Target, the lactose/cellobiose-specific IIB subunit of an Anaerococcus PTS system: MKVIVACANGAGTSLMMMNKIKQAFKELDYKGKLDISHCSLSEGKSTGRNADVIFCAINFTKDFDALKSKGVEIIGMKNILSKDEAIEKIKEHNLLEK

Starting design, an 85-residue minibinder: SKMATVTSKSGDEYTLGILKFEENGKPKYVAVLMYIDKNGNPDYAEVVVPADVSEKELIKLILDEGERKGWKDAKELDIELKDDN

Co-folded model of the target and the binder:
């Protein structure tokens, strides 16, 4: 499964968000292959067509509407630093089945 | 990495994250302070510094950055960091 973590703030913020999502997949004992990267919102929009999933802050999910129409799953998080919220989103979107 | 979630005296909730990483062969800290505004929109303050500063100084820098962004109660936060590895 290819996952992109896109953030409007600096590269450090997206790195932390990605690390929380990786911890969430590990805690859930994801058995599949996880290909996860982090980038800017702009980079996520230009490269995201090749992703299965894009995580971003919940107030930016509409920035990815064009990709959503192409079958990319767009997941918004309120607290981007929360492992517990990442766990909830992974379960809600059935990502462990991918 | 180290994390804290703290409610200010005015009732605003903040999340602080600190991570040590390497950039161009040099160790650095990044600190991120997250705030959810009154409209329910998350916003973030970030600082990146060489990893030769103390944790206390790094916390001061990120709280100063929150204040510069207009988060007036950020300087009132009583931060207690915990490992989250």
């Amino acid at each position: 499964m290819k996952v992109i973590v896109a953030c409007a703030n600096g590269a450090g913020t997206s790195l932390m968000m990605m690390n929380k999502i990786k911890q969430a997949f590990k805690e859930l004992d994801y058995k599949g292959k996880l290909d996860i990267s982090h980038c800017s919102l702009s980079e996520g929009k230009s490269t995201g067509r090749n992703a299965d999933v894009i995580f971003c802050a919940i107030n930016f999910t509409k920035d990815f509407d064009a990709l959503k129409s192409k079958g990319v799953e767009i997941i918004g998080m309120k607290n981007i630093l929360s492992k517990d919220e990442a766990i909830e989103k992974i379960k809600e979107h059935n990502l462990l089945e991918k | 990495s180290k994390m804290a979630t703290v409610t200010s005296k005015s009732g605003d909730e903040y999340t602080l994250g600190i991570l040590k990483f390497e950039e161009n062969g040099k160790p650095k800290y990044v600190a991120v302070l997250m705030y959810i505004d009154k409209n329910g929109n998350p916003d973030y303050a970030e600082v990146v510094v060489p990893a030769d500063v103390s944790e206390k100084e790094l916390i001061k820098l990120i709280l100063d950055e929150g204040e510069r962004k207009g988060w007036k109660d950020a300087k009132e936060l009583d931060i207690e960091l915990k490992d989250d590895n």

The site comprised a target helix bearing G12, T13, L15, M16 and K20, together with target loops at N9–G10, N59 and K78–L81. The binder met it mainly through β-strands, laying L19, F21, V30 and V32 against the helix and hydrogen-bonding through T15 and E46. Below, target residues are labelled as such, and all others belong to the binder. Every structure, and every gain, loss or tie in binding, was computed rather than measured. Each candidate was made from the best design so far, termed the parent.

The first candidate combined Y44→I, E46→L and D84→P. Y44 had rested against target N9 and I80, E46 had hydrogen-bonded to the backbone and side chain of target T13, and D84 had formed a salt bridge with target K20. In predicted binding, the parent held a large advantage. No reliable pose emerged, possibly because leucine and proline could not replace those polar interactions.

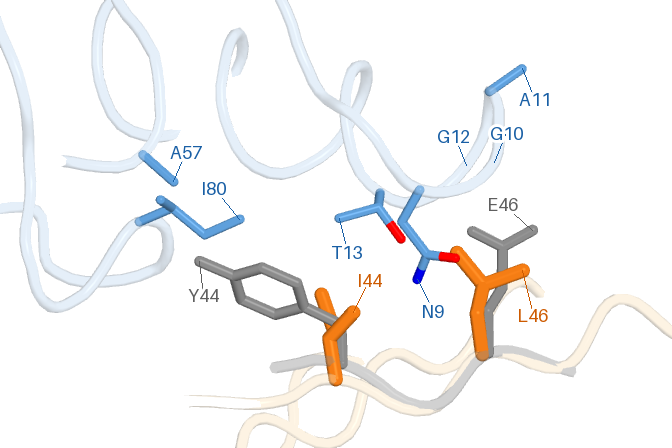
Y44→I and E46→L overlaid on the parent's pose, with old side chains gray, new ones orange, and target residues, including N9, T13 and I80, blue. Throughout, dashed lines are the polar contacts of just the one model drawn; the description keeps to bonds found in a majority of the models.

I18→N, I36→S and E46→I altered a marginal contact with target M16, packing against target K78 and the hydrogen bonds to target T13, respectively. This candidate's binding was computed to be weaker than the parent's. Its placement was uncertain, but isoleucine's side chain could not have accepted the hydrogen bonds that E46 did.

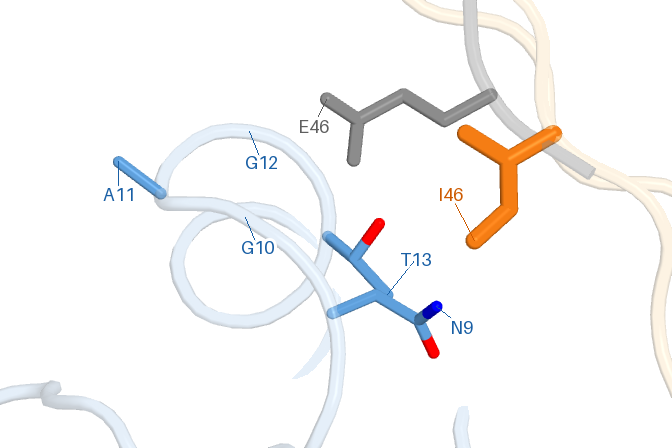
E46→I beside target residues N9 through T13.

L19→K replaced a leucine lying against target L15 and M16, while I36→V and D84→T replaced the partners of target K78 and K20. The mutant was expected to bind less avidly than the parent. K19 kept the leucine's contacts and M34 gained target I80, but V36 and T84 only grazed their lysines. Losing the salt bridge and putting a charge on a nonpolar patch were both plausible costs.

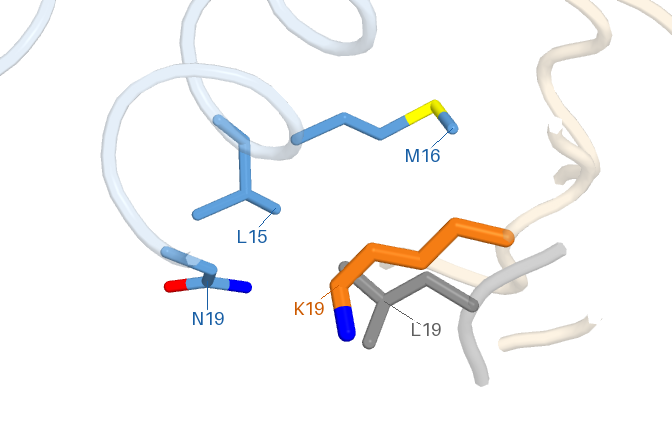
L19→K with target L15, M16 and N19.

I36→L changed the residue packed against target K78, and N41→M one that skimmed target N59. Relative to the parent, predicted binding remained essentially unchanged. L36 lost steady contact with the target, whereas M41 settled against target N59; the effects may have cancelled, or both may have been small.

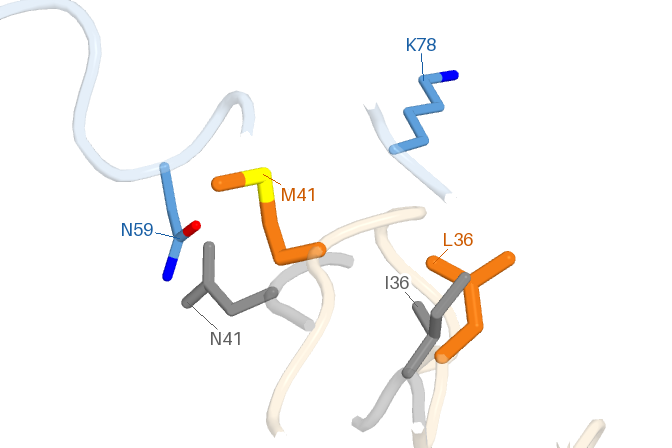
I36→L and N41→M with target N59 and K78.

The next candidate carried V32→R, Y44→F and E46→R. V32 had nestled among target T13, M16 and L81, with Y44 on target N9 and I80 and E46 on target G10 and T13. The predicted comparison went heavily to the parent. No dependable pose was found; arginine was probably hard to accommodate in the valine's largely nonpolar niche, and it reversed the charge at position 46.

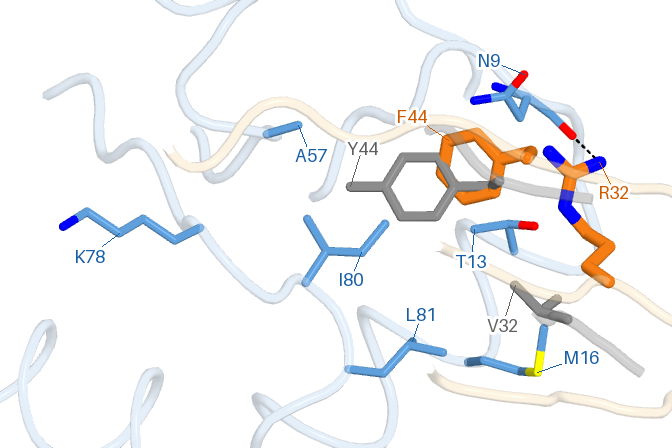
V32→R and Y44→F among target N9, T13, M16, I80 and L81.

F21→L, P42→H and D84→Q changed the partners of target L15, N59 and K20, respectively. Binding of this variant was modelled as far weaker than that of the parent. The complex could not be placed with confidence, leaving a smaller hydrophobe, the loss of a rigid proline and a neutralized acid as possible causes.

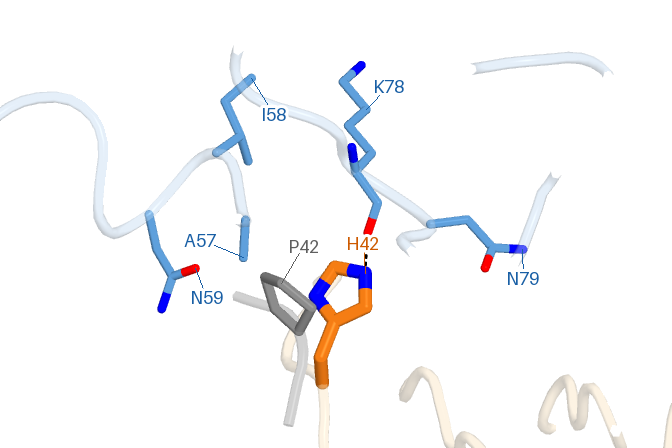
P42→H near target I58, N59, K78 and N79.

V32→R, at the contact with target T13, M16 and L81, was then joined by M34→E and D84→E, whose original residues met target N79 and K20. The mutant was predicted to bind much less avidly than the parent. Again no trustworthy pose resulted. Since D84→E preserved its charge, suspicion fell mainly on the new charges in the sheet's nonpolar face.

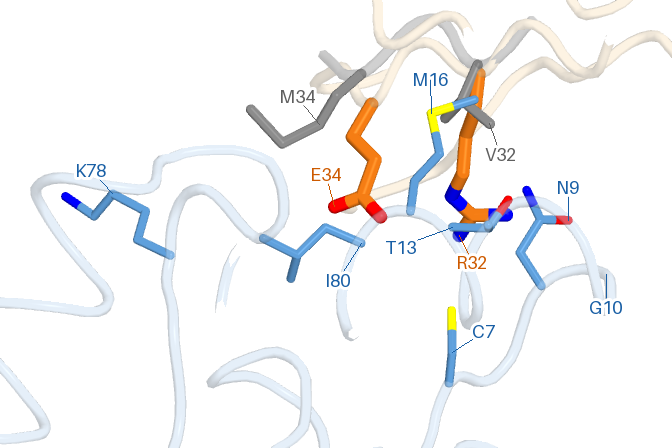
M34→E and V32→R overlaid on the parent's pose, near target T13, M16, K78 and I80.

L19→F and Y44→W enlarged the residues lying on target L15 and M16 and on target N9 and I80, while E46→K replaced the hydrogen-bond partner of target T13. Computed binding deteriorated relative to the parent. The pose was unresolved; lysine's inability to accept hydrogen bonds offered one explanation, and crowding by the larger rings another.

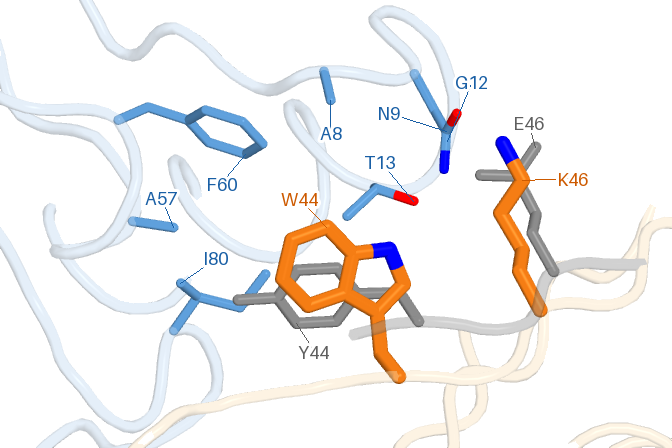
Y44→W and E46→K near target N9, T13, A57 and I80.

S1→N and N41→S altered faint contacts, the former with target K20 and Q23 and the latter with target N59. Alongside them, Y44→F removed the hydroxyl from the ring on target N9 and I80. Candidate and parent roughly tied in predicted binding. F44 kept both contacts and added target T13, while V30 lost target M16, suggesting that the hydroxyl was dispensable.

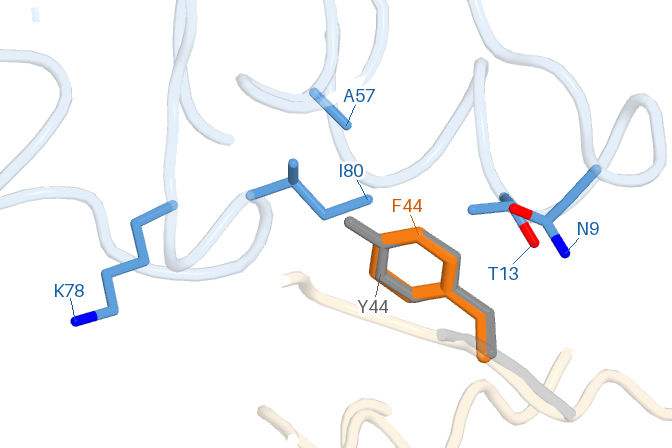
Y44→F with target N9, T13 and I80.

G17→F added a ring where glycine had scarcely reached target M16 and L81; M34→L and E46→L changed the partners of target N79 and T13. This variant's computed binding was far weaker than the parent's. It had no well-defined pose. The E46 hydrogen bonds were again forfeited, and the phenylalanine may also have obstructed close approach.

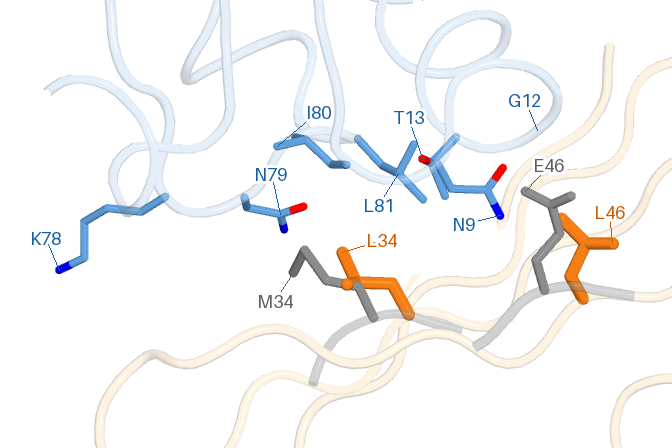
E46→L and M34→L near target G12, T13, N79 and L81.

A31→Y enlarged a residue without steady target contact, and D84→I removed the acid paired with target K20. The mutant was expected to bind less tightly than the parent. Its pose was uncertain. The result fitted a useful role for the salt bridge, although the tyrosine might instead have disturbed the binder's fold.

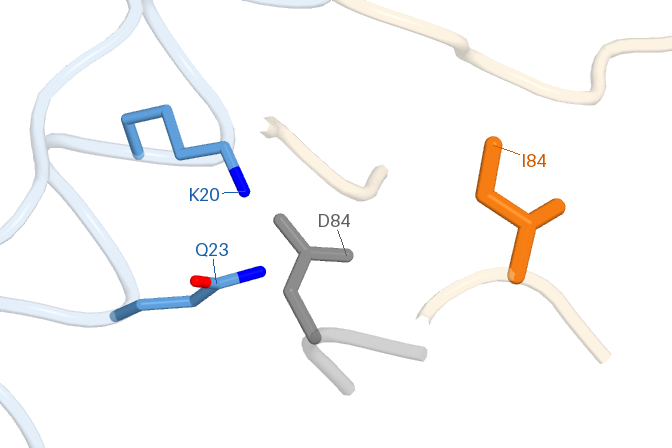
D84→I overlaid on the parent's pose, beside target K20 and Q23.

T15→S trimmed a residue that hydrogen-bonded to target N79 and leaned on target L81, while I36→M replaced the partner of target K78. Predicted binding stayed near the parent's level. S15 preserved both interactions, consistent with the hydroxyl mattering more than the methyl. M36 made no steady contact and V30 lost target M16, but Y44 gained a hydrogen bond to the backbone of target I80.

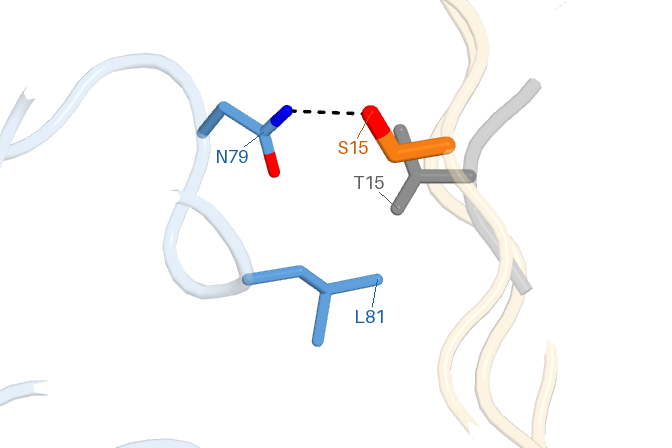
T15→S with target N79 and L81.

I18→V and M34→A shortened residues that had, respectively, brushed target M16 and packed against target N79. The advantage in predicted binding went to the candidate, which became the parent. V18 remained peripheral, A34 now met target L81, and I36 picked up target N79. Removing the long methionine may have let the sheet settle against this target loop, although neither change was tested alone.

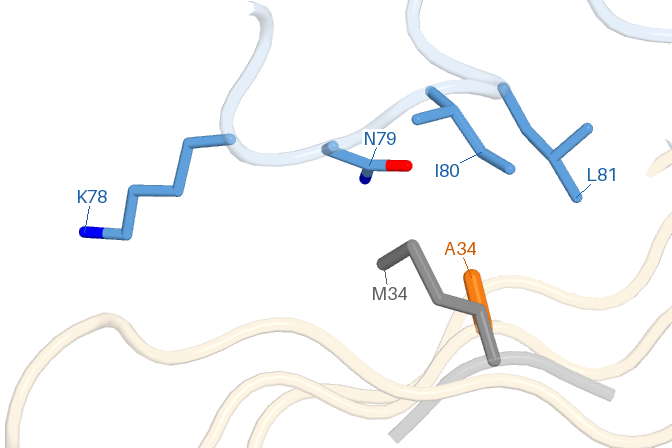
M34→A beside target residues K78 through L81.

In this parent, V30 lay on target G12, G40 grazed target K78 and Y44 lay on target I80; the changes were V30→A, G40→A and Y44→F. The variant's binding was estimated to be weaker than the parent's. F44 touched target N9, A57 and I80, but A30 only skimmed target G12 and M16, and A40 had no steady contact. As Y44→F had appeared in a tie, thinner packing at position 30 or lost glycine flexibility seemed likelier causes.

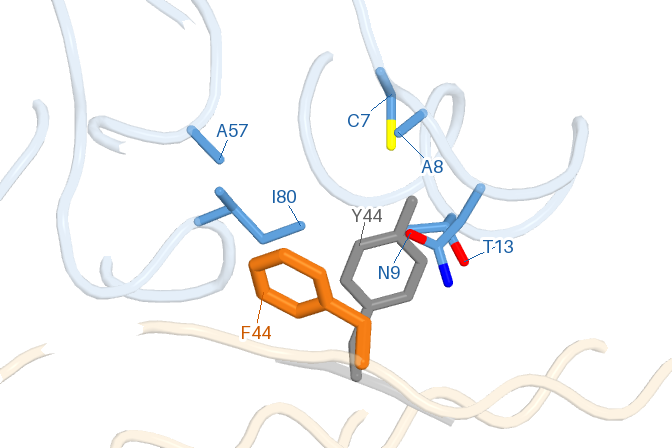
Y44→F among target N9, T13, A57 and I80.

D12→N and Y35→K changed strand residues that had no consistent contact with the target. The mutant was expected to bind about as well as the parent. Neither new residue engaged the target, which probably explained the tie, although P42 lost a contact with target I58.

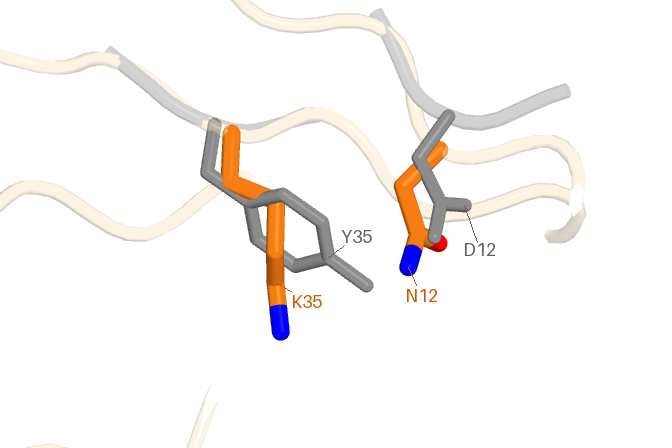
D12→N and Y35→K, with no target residue near enough to draw.

V18→I restored isoleucine at the marginal contact with target M16, Y44→E replaced the ring on target I80, and E55→D shortened a helix residue lacking steady target contact. Predicted binding improved greatly, and this candidate became the parent. E44 still packed against target I80, while I18 stayed marginal and D55 unengaged. P42 exchanged target I58 for packing on target K78 and a backbone hydrogen bond to target N59, and E46 gained target N9. The slimmer, flexible glutamate may have allowed closer seating, but its contribution was not isolated.

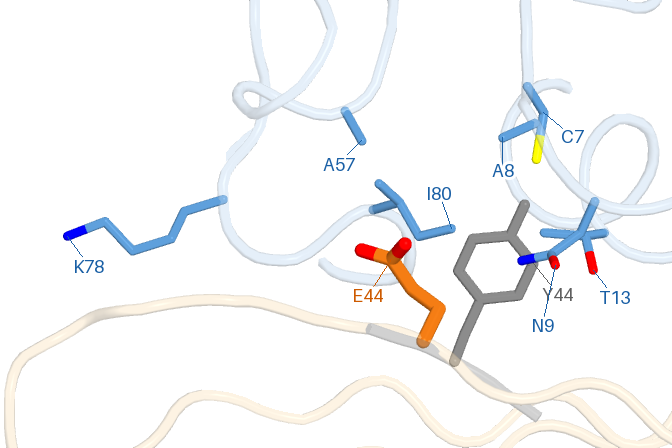
Y44→E among target N9, T13, A57, K78 and I80.

T5→N, at a position without steady target contact, was paired with I18→V, at the fringe of target M16. The parent had the advantage in computed binding. Contacts at the changed positions were as before, yet M3 lost target L81 and P42 lost its hold on target N59 and K78. This suggested an indirect effect on how the sheet sat.

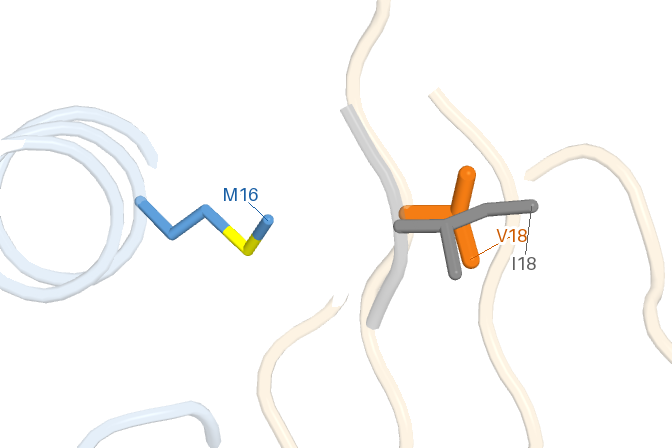
I18→V and target M16.

I18→V, again at the glancing contact with target M16, was combined with K26→V and N41→E, where the parent made no steady contact. Modelled binding of this variant was far weaker than that of the parent. The new residues added no contacts. F21 came away from target G12 and L15, and P42 regained target I58 but lost its hydrogen bond to target N59. Local contacts did not explain these shifts.

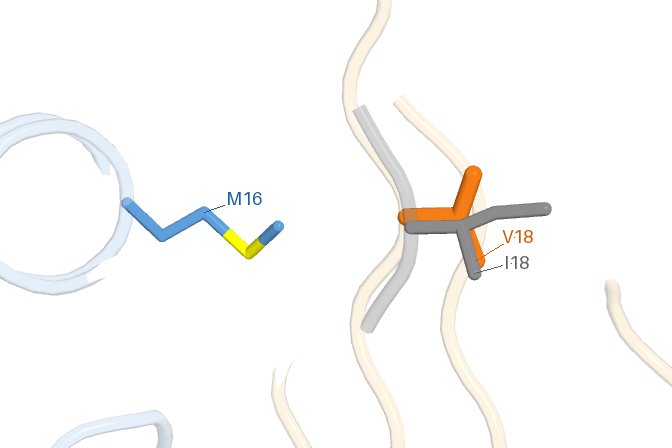
I18→V shown with target M16.

D43→A removed a charge that had no steady target partner, while I18→V shortened the residue just reaching target M16. Relative to the parent, predicted binding deteriorated sharply. A43 made no steady contact, and although P42 gained packing on target N59, M3 lost target L81 and F21 lost target G12 and L15. The recurrence of I18→V suggested that isoleucine helped support the sheet in this parent. However, valine was never tested alone, and it had earlier accompanied a gain alongside M34→A.

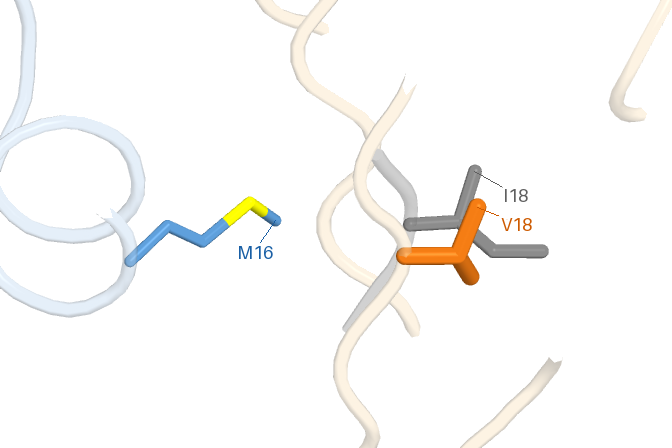
I18→V beside target M16.

The best design overall was predicted to bind far more strongly than the start and had a confidently modelled interface. It carried M34→A, Y44→E and E55→D, with position 18 returned to isoleucine: SKMATVTSKSGDEYTLGILKFEENGKPKYVAVLAYIDKNGNPDEAEVVVPADVSDKELIKLILDEGERKGWKDAKELDIELKDDN

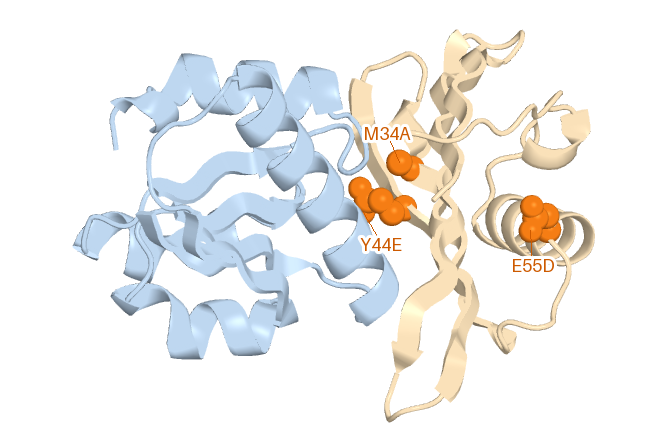
The final complex, with the target pale blue, the binder pale orange and side chains that differ from the start as orange spheres.

Taken together, the predictions favored a nonpolar sheet face, with L19, F21, V30 and V32 covering the target helix from G12 to M16, and M3 and a small A34 against target L81. Polar anchors completed the interface: E46 hydrogen-bonded to the backbone of target G10 and T13 and to the latter's side chain, a hydroxyl at position 15 met target N79, and D84 paired with target K20. Beside the target loops, the best combination had glutamate in place of an aromatic ring at position 44, P42 engaging target N59 and K78, and isoleucine retained at position 18. Position 36 tolerated leucine or methionine in the combinations tried.

The predictions disfavored every candidate that replaced E46 or D84, as well as those placing charge at positions 19, 32 or 34, or a large ring at 17 or 31. Because the changes always came in groups, each of these preferences remained an inference from combinations.